Scientist: The target is the plasmid stabilization protein from Bacteria, and its sequence is: MKFRIEKSFARDVDKIYDKRVLKKLRTIISMFEKVETIYEIPHVKKMEGYNTYYRIKISDYRLGIEMISTKEAILVRFLHRKDIYKYFPRKKQK
The binder is a nanobody, numbered straight along the chain from its first residue, and it starts as: QVQLQESGGGLVQAGGSLRLSCAASGSGFSSRFMGWYRQAPGKQREFVAISIRGLEIYAGSVKGRFTISRDNAKNTVYLQMNSLEPEDTAVYYCNVFAGGGFYWGQGTQVTVSA

Predicted complex (target, then binder):
């Protein structure tokens, strides 16, 4: 399965200094090339009320995913669990 | 604006090595996201290697053979390519995230002959 990185994801990750969290993120991103479906990734859930948005639990952080096909994902957000549900999958910012 | 200049591509025989360089110029370059992508003829651009805050992520097809590195003092990211195979033939693109956006180089051709 292919993936792309959005500007918002890159911006979110730039703010994270915890190497253990980043190492777990690396592991999850590496799985995208090995899996055929998003559901093979541990701790994945589909976002309620949406058709193409998922989140993946990584410690106290959440990786926000948009599936643009069964074979391609967009890495959209990487935020603390207290923040992810306020901003993802919302794409608009004030 | 960030400008990227790739170099180091060329023709090499299978089993050989090449080192790609990507020099970044522009204001305030200190990216924590740097990467290499490649595009073979008739295929979509694919991920090769990404450095995220010093953690390295490789495509499975290149792991153990390719190494991403960087010299922040020179604003340069490198891709050391060892044990090259004909399937590694592609245009290789440097990618950085800086100043709120992604920037791409123009690409450098790598051709691996059998």
């Amino acid at each position: 399965m292919k993936f792309r990185i959005e500007k918002s994801f890159a911006r979110d990750v730039d703010k994270i200094y915890d190497k253990r969290v980043l190492k777990k993120l690396r592991t999850i991103i590496s799985m995208f090339e090995k899996v055929e479906t998003i559901y093979e990734i541990p701790h994945v859930k589909k976002m309620e009320g949406y058709n193409t948005y998922y989140r993946i639990k990584i410690s106290d952080y959440r990786l926000g995913i948009e599936m643009i096909s069964t074979k391609e994902a967009i890495l959209v957000r990487f935020l603390h669990r207290k923040d992810i549900y306020k901003y993802f999958p919302r794409k608009k910012q004030k | 604006q960030v400008q990227l200049q790739e170099s180091g591509g060329g023709l090499v025989q299978a089993g050989g090595s090449l080192r790609l360089s990507c020099a970044a110029s522009g204001s305030g370059f200190s990216s924590r996201f740097m990467g290499w992508y490649r595009q073979a003829p008739g295929k979509q651009r694919e991920f090769v290697a990404i450095s995220i805050r010093g953690l390295e992520i490789y495509a499975g097809s290149v792991k153990g053979r390719f190494t991403i590195s960087r010299d922040n003092a020179k604003n340069t990211v490198y891709l050391q390519m060892n044990s090259l195979e004909p399937e590694d033939t592609a245009v290789y693109y440097c990618n950085v995230f800086a100043g709120g956006g992604f920037y791409w180089g123009q690409g450098t051709q790598v051709t691996v002959s059998a």
Both the structures and the binding changes we discuss are computed, by a model that scores predicted interfaces, and nothing here is measured. The first design is F97->Y, in CDR3. Is binding to the target preserved?

Colleague: Yes, it's predicted to be essentially preserved, so the parent sequence stays as it is. The binder's F97 packs against the target's K7, A10 and R11. Y97 leans on R11 and D14 instead. Elsewhere, the binder's Q44 gains a hydrogen bond to the target's R4, while F33 loses its packing on I5. Tyrosine is still a large aromatic, which may be why the swap is tolerated.

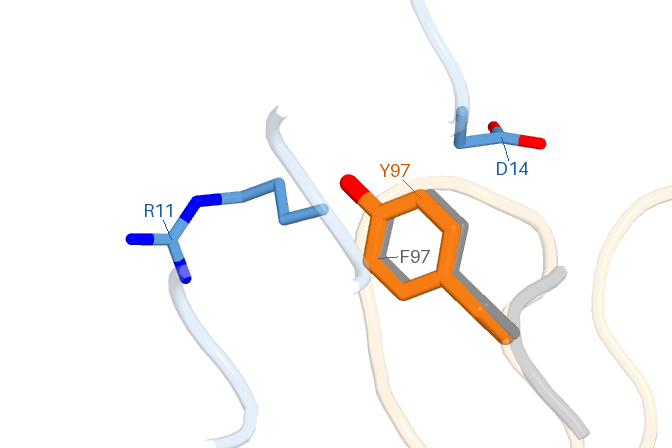
Close-up of F97->Y with the target's R11 and D14, the old binder laid onto the new pose; the old side chain is gray, the new one orange and the target's residues blue. Only one of the repeated predictions is pictured each time, with dashes for its possible hydrogen bonds; the description keeps to bonds found in a majority of the models.

Scientist: Next is I57->V, in CDR2. I'm deciding whether to order this one. Does it bind better or worse than the parent sequence?

Colleague: Neither; the prediction puts it at about the same level, and I57 stays. That isoleucine packs on the target's R26 and I29. Valine keeps R26 but loses I29. It is slightly smaller yet still greasy, so probably little is given up.

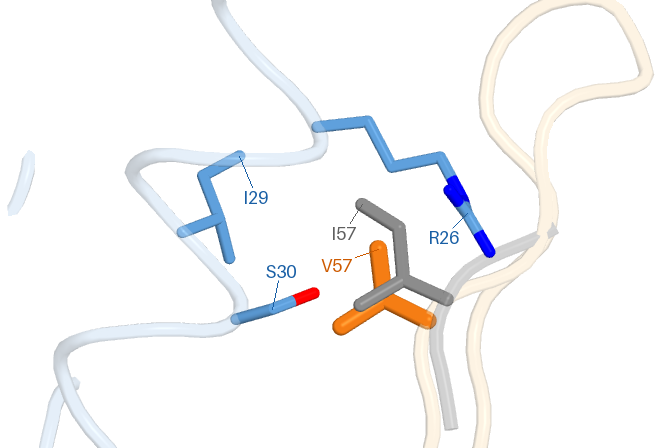
Close-up of I57->V with the target's R26, I29 and S30.

Scientist: G101->A, in CDR3. What's its likely effect?

Colleague: Likely a gain in binding, by the model's estimate, so A101 is carried forward into the parent sequence. The contacts don't explain it. G101 only brushes the target's K7, and A101 makes no lasting contact with the target at all.

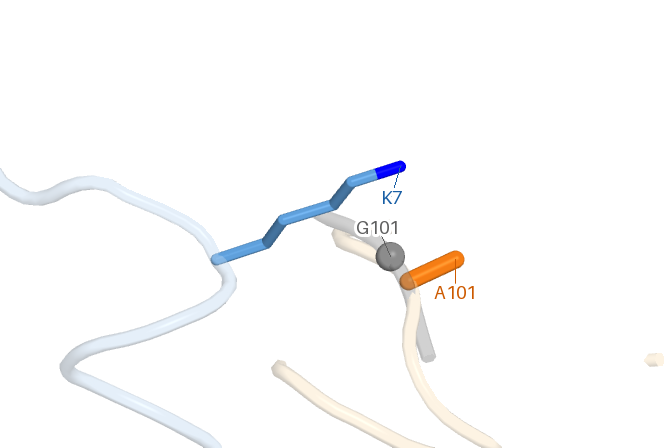
Close-up of G101->A with the target's K7.

Scientist: Now CDR1, with F33->K. Where does it stand relative to the parent sequence?

Colleague: Far behind it, according to the prediction, so F33 is kept. The phenylalanine sits against the target's I5, F9 and A10, a nonpolar patch. The model can't place K33 with confidence. A charged lysine is a poor replacement for a greasy ring there, which probably accounts for much of the loss.

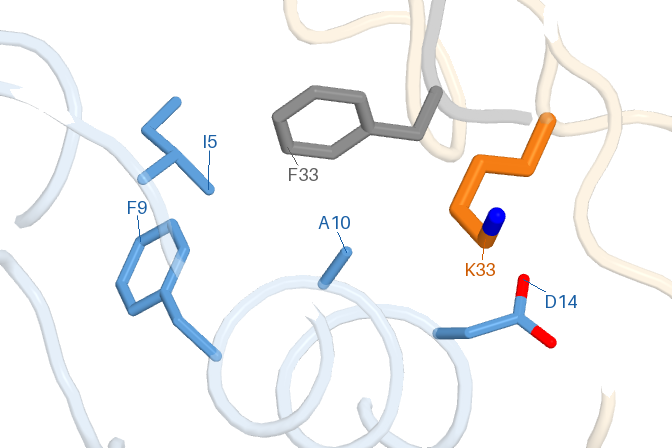
Close-up of F33->K with the target's I5, F9, A10 and D14.

Scientist: A59->Y, at the end of CDR2. Beneficial, detrimental or neutral?

Colleague: Detrimental, as predicted, and A59 stays. The alanine lies near the target's E33 with only slight contact. Y59 has no reliable position in the model. Tyrosine is much larger, so it may simply be too big for the space, though the contacts can't confirm that.

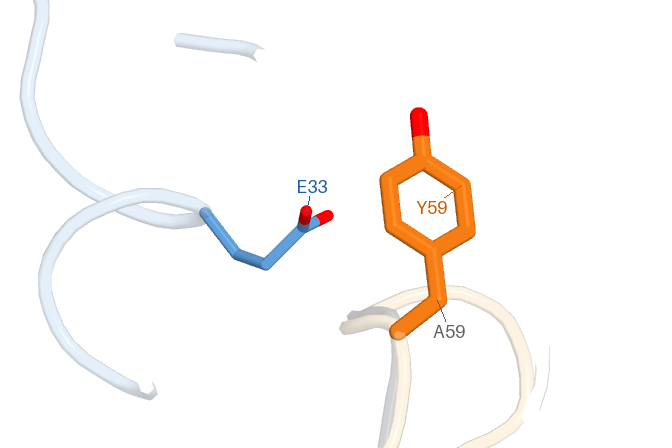
Close-up of A59->Y with the target's E33, the variant laid onto the earlier design's pose.

Scientist: Three CDR2 substitutions together: I50->W, E56->W and I57->E. How do they alter the interaction between binder and target?

Colleague: The interaction is expected to be greatly diminished, so none of the three is kept. In the parent sequence, I50 lies close to the target's I5, E56 lies close to R26, and I57 packs on R26 and I29. None of the replacements settles into a dependable pose. With three changes at once, this design can't say which does the damage.

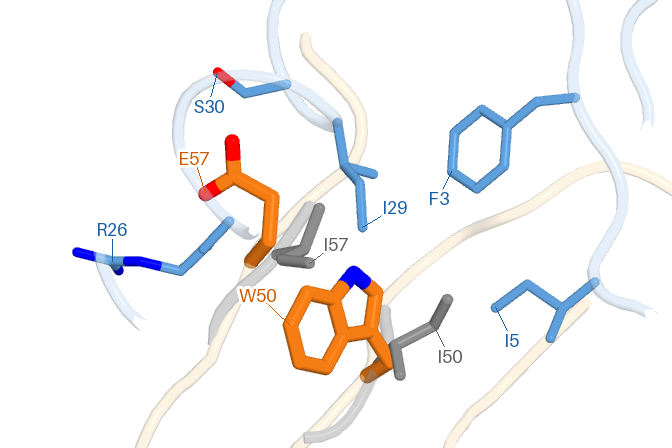
Close-up of I57->E and I50->W with the target's F3, I5, R26, I29 and S30.

Scientist: Then I57 alone, as I57->Y. Is binding preserved?

Colleague: No, the model predicts a large reduction, and isoleucine stays. The old side chain's packing on the target's R26 and I29 has no trustworthy counterpart for Y57. Tyrosine is bulkier and carries a polar hydroxyl, so it is probably a poor match for a spot that accepts valine.

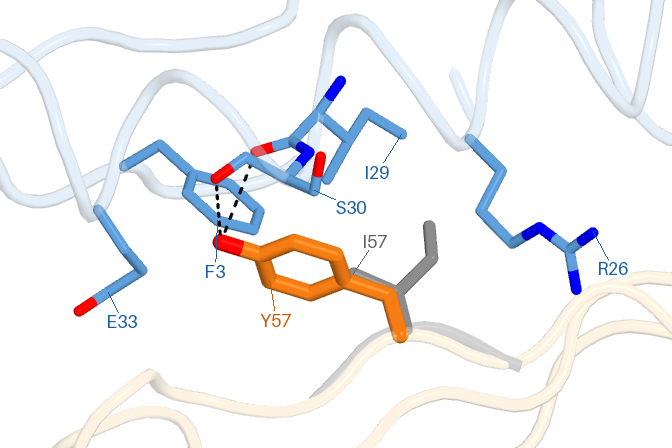
Close-up of I57->Y with the target's F3, R26, I29, S30 and E33.

Scientist: And I57->E by itself? Would it bind better or worse than the parent sequence?

Colleague: Much worse, by prediction, so I57 remains. A glutamate here might be expected to pair with the target's R26, but the model finds no confident placement for it. The likely cost is putting a charge where a nonpolar side chain packed on I29. This substitution alone is enough for a large predicted loss, although that doesn't clear the two tryptophans in the earlier trio.

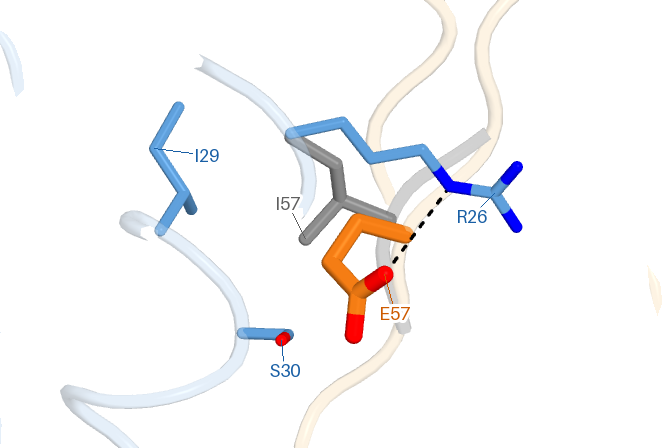
Close-up of I57->E with the target's R26, I29 and S30.

Scientist: E56->H, next door in CDR2. What's the likely effect?

Colleague: Likely a loss in binding, the model suggests, so E56 is retained. Both side chains lie near the target's R26 without much contact. Around them the packing is reshuffled. The binder's R32 picks up Y17, I50 picks up I5 and I57 picks up F3, while F33 loses I5 and F9, and F47 loses E33. Removing a negative charge close to an arginine may be part of the cost.

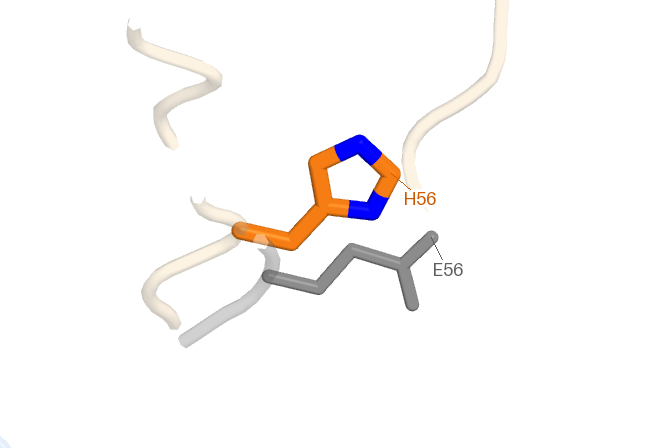
Close-up of E56->H; no target residue is close enough to be drawn.

Scientist: Back to CDR1 with F33->E. Where does that stand against the parent sequence?

Colleague: Behind it, on the computed ranking, though not by as much as the lysine version. F33 stays. The ring's packing on the target's I5, F9 and A10 is again replaced by a side chain the model can't position firmly. Either sign of charge seems unwelcome beside that nonpolar patch.

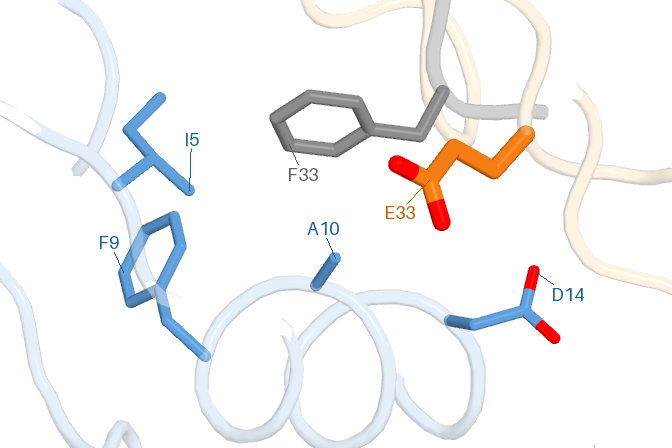
Close-up of F33->E with the target's I5, F9, A10 and D14.

Scientist: F97->R, in CDR3. Which label: beneficial, detrimental or neutral?

Colleague: Neutral, as predicted, and F97 stays in the parent sequence. R97 gives up the packing on K7 and A10 and ends up close to the target's R11, a like charge, but it forms a salt bridge with D14. That attraction may offset what is lost. The whole pose also shifts. F47 and I50 now pack on I5 and I52 on A10, while F33 loses I5 and F9 and F47 loses E33.

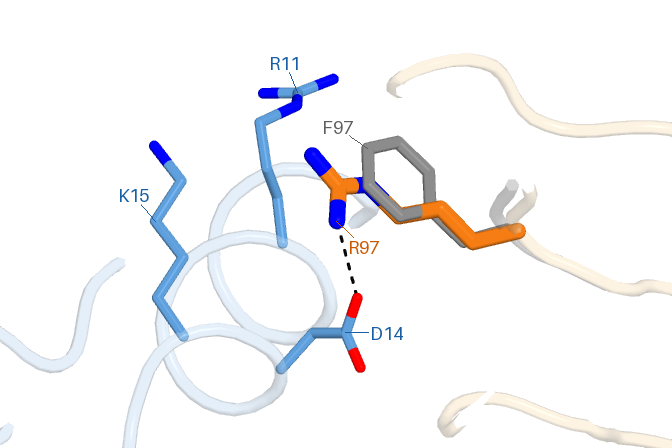
Close-up of F97->R with the target's R11, D14 and K15, the old binder laid onto the new pose.

Scientist: Another trio: R53->N and L55->F in CDR2, with F102->W in CDR3. How is the interaction altered?

Colleague: It is predicted to be diminished, so all three are dropped. R53's side chain hydrogen-bonds to the backbone of the target's D14 and I16, and it packs on Y17 and L22; N53 keeps only L22. F55 exchanges L22 for K23 while holding R26. W102 keeps K7 and A10 but loses I5. R32 partly compensates, with a hydrogen bond to the backbone of I16 and packing on Y17. The shorter asparagine's lost reach is a plausible factor, but the blame can't be divided.

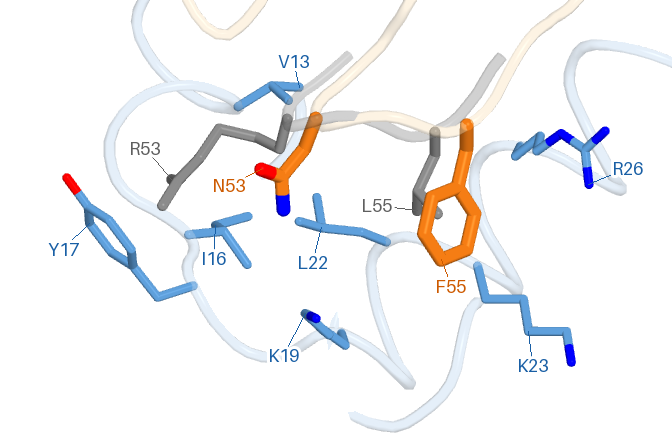
Close-up of R53->N and L55->F with the target's V13, I16, Y17, K19, L22, K23 and R26.

Scientist: S31->I, in CDR1. Is binding to the target preserved?

Colleague: No, it's reduced in the model's estimate, and serine stays. S31 has no lasting contact with the target, and I31 isn't placed with confidence, so the contacts give no reason for the drop.

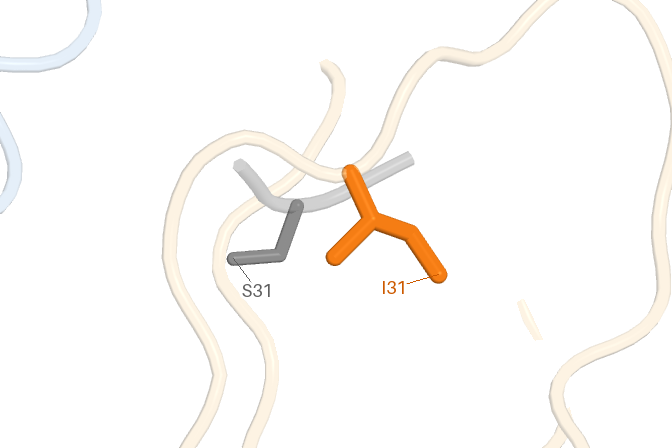
Close-up of S31->I; no target residue is close enough to be drawn.

Scientist: I57->R. Better or worse than the parent sequence, if I were to order it?

Colleague: Much worse, the model predicts, so I57 holds its place. The packing on the target's R26 and I29 is not convincingly replaced. Arginine brings a positive charge towards R26, which is positive too, and it likely suits I29 no better than glutamate did.

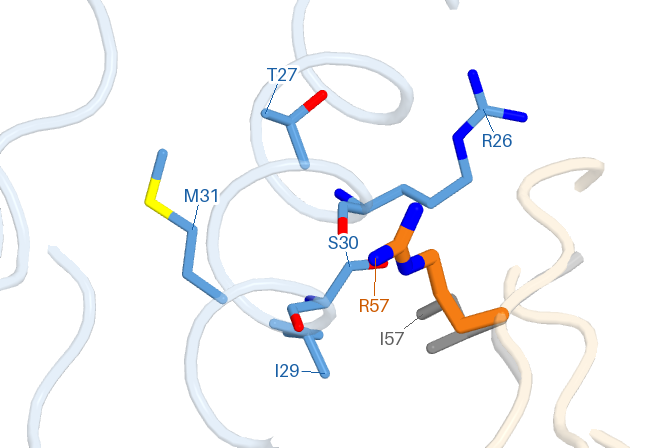
Close-up of I57->R with the target's R26, T27, I29, S30 and M31, the variant laid onto the earlier design's pose.

Scientist: Now I52->Y and L55->F in CDR2, together with F97->W in CDR3. What's the likely effect?

Colleague: Likely a large loss in binding, so none is carried forward. I52 lies near the target's V13 and I29, L55 packs on L22 and R26, and F97 packs on K7, A10 and R11. All three new aromatics lack a confident pose. Added bulk is one possible cause, but nothing here separates the three.

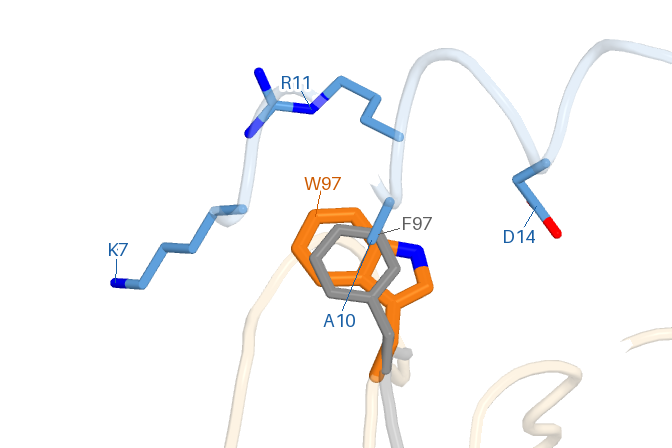
Close-up of F97->W with the target's K7, A10, R11 and D14.

Scientist: L55->E, on its own. Where does it stand relative to the parent sequence?

Colleague: Ahead of it, by prediction, so E55 joins the parent sequence. L55 packs on the target's L22 and R26. E55 keeps both, adds K23 and forms a salt bridge with R26. A negative side chain probably suits this positively charged stretch better than a greasy one. Nearby, R53 gains packing on D14 and F102 on E6, while F33 loses F9.

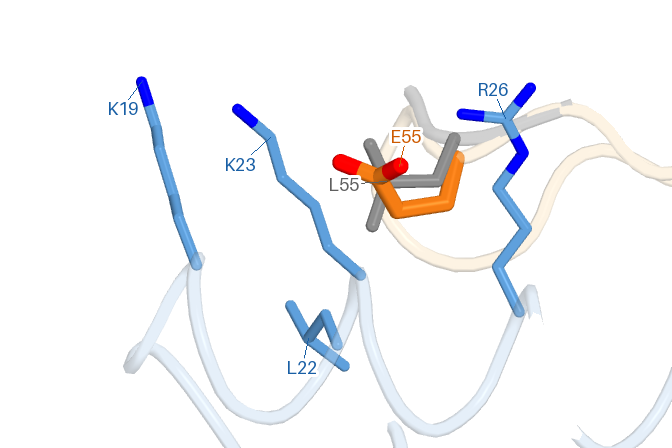
Close-up of L55->E with the target's K19, L22, K23 and R26.

Scientist: Three together: F33->V in CDR1, E56->D in CDR2 and G100->D in CDR3. Beneficial, detrimental or neutral?

Colleague: Beneficial, as predicted, and all three enter the parent sequence. V33 packs on the target's A10, where F33 was on I5. D56 stays close to R26, as E56 was. G100 only grazed K7, whereas D100 forms a salt bridge with R11. The binder's I52 also gains F9, and R53 loses a hydrogen bond to the backbone of V13. The new salt bridge is an attractive explanation, but the three were never tested apart.

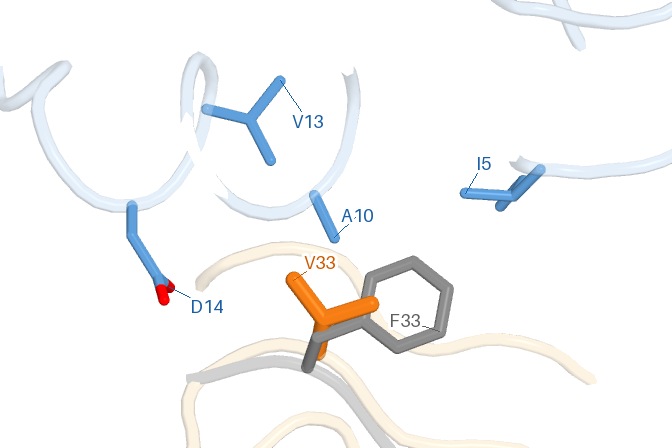
Close-up of F33->V with the target's I5, A10, V13 and D14.

Scientist: I52->L, in CDR2. How does it alter the interaction?

Colleague: The interaction is predicted to be enhanced, and L52 is carried forward. Both side chains pack on the target's F9 and V13, which fits two nonpolar residues of equal size. The visible differences are in the neighbours. R32's backbone hydrogen-bonds to D14, V33 packs on D14, and R53 forms a salt bridge with D14. The gain may come through these, though that is an inference.

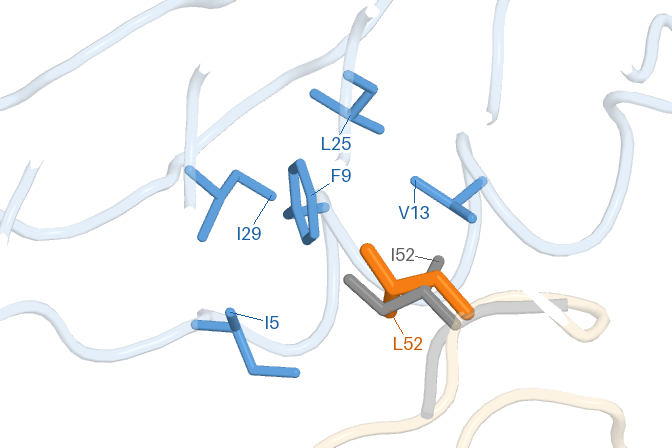
Close-up of I52->L with the target's I5, F9, V13, L25 and I29.

Scientist: A101->Q, in CDR3. Is binding preserved?

Colleague: Yes, essentially preserved in the prediction, so A101 stays. Neither side chain makes a lasting contact with the target, which fits a level result.

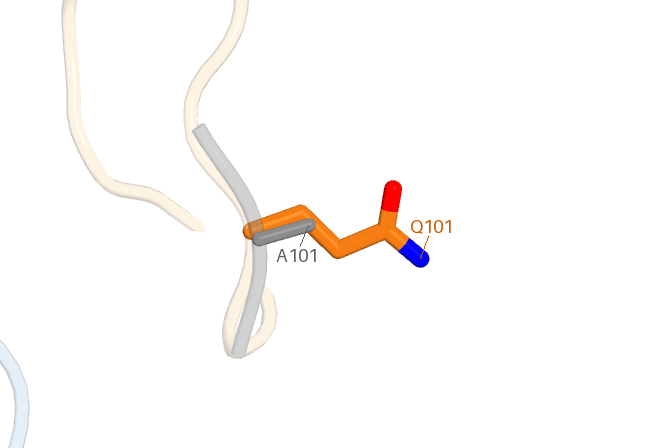
Close-up of A101->Q; no target residue is close enough to be drawn.

Scientist: That's the last design. Which sequence is best overall?

Colleague: The parent sequence as it stands after I52->L. It carries F33->V, I52->L, L55->E, E56->D, G100->D and G101->A, and it is predicted to bind far better than the starting nanobody: QVQLQESGGGLVQAGGSLRLSCAASGSGFSSRVMGWYRQAPGKQREFVAISLRGEDIYAGSVKGRFTISRDNAKNTVYLQMNSLEPEDTAVYYCNVFAGDAFYWGQGTQVTVSA

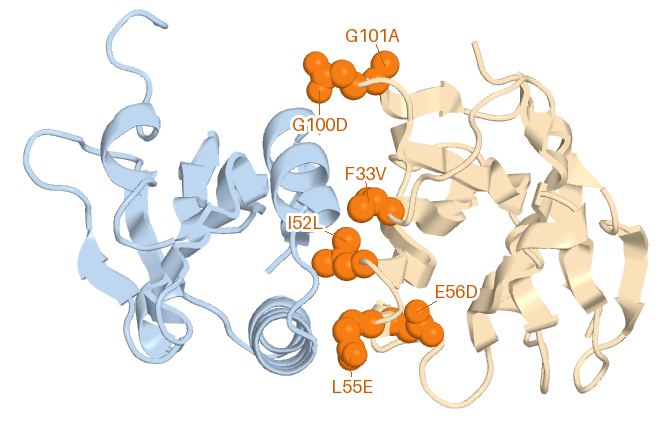
The whole final complex, with the target in pale blue, the binder in pale orange, and the side chains that differ from the start as orange spheres.

Scientist: So what does this target want from a binder?

Colleague: The predictions favor a nonpolar core ringed by well-placed charges. At position 57, against the target's R26 and I29, they want a compact aliphatic side chain. Isoleucine and valine are level, while tyrosine, glutamate and arginine each cost a great deal. Position 33 should also stay nonpolar, since lysine and glutamate both lose there; valine sits in the best design, but it arrived with two other changes. At 52, leucine is favored over isoleucine against F9 and V13.

Charge pays where it meets its opposite. Glutamate at 55 reaches R26 and K23, and that gain was seen in isolation. An acid at 56, also near R26, looks sensible because histidine loses there. Aspartate at 100 pairs with R11, but its own share of the gain is unproven. R53 is worth keeping for its contacts around D14 and I16, although its replacement was only tried alongside others.

Position 97 is more forgiving. Phenylalanine, tyrosine and arginine come out level, and tryptophan was tried only within a failing trio. At 101, alanine is predicted to beat glycine and glutamine matches alanine, for reasons the contacts don't show.

What to avoid is charge or extra bulk at 57, charge at 33, tyrosine at 59 and isoleucine at 31. Be wary, too, of stacking several large aromatics into CDR2 and CDR3 at once, since the trios that did so all lost, even if no single residue can be blamed.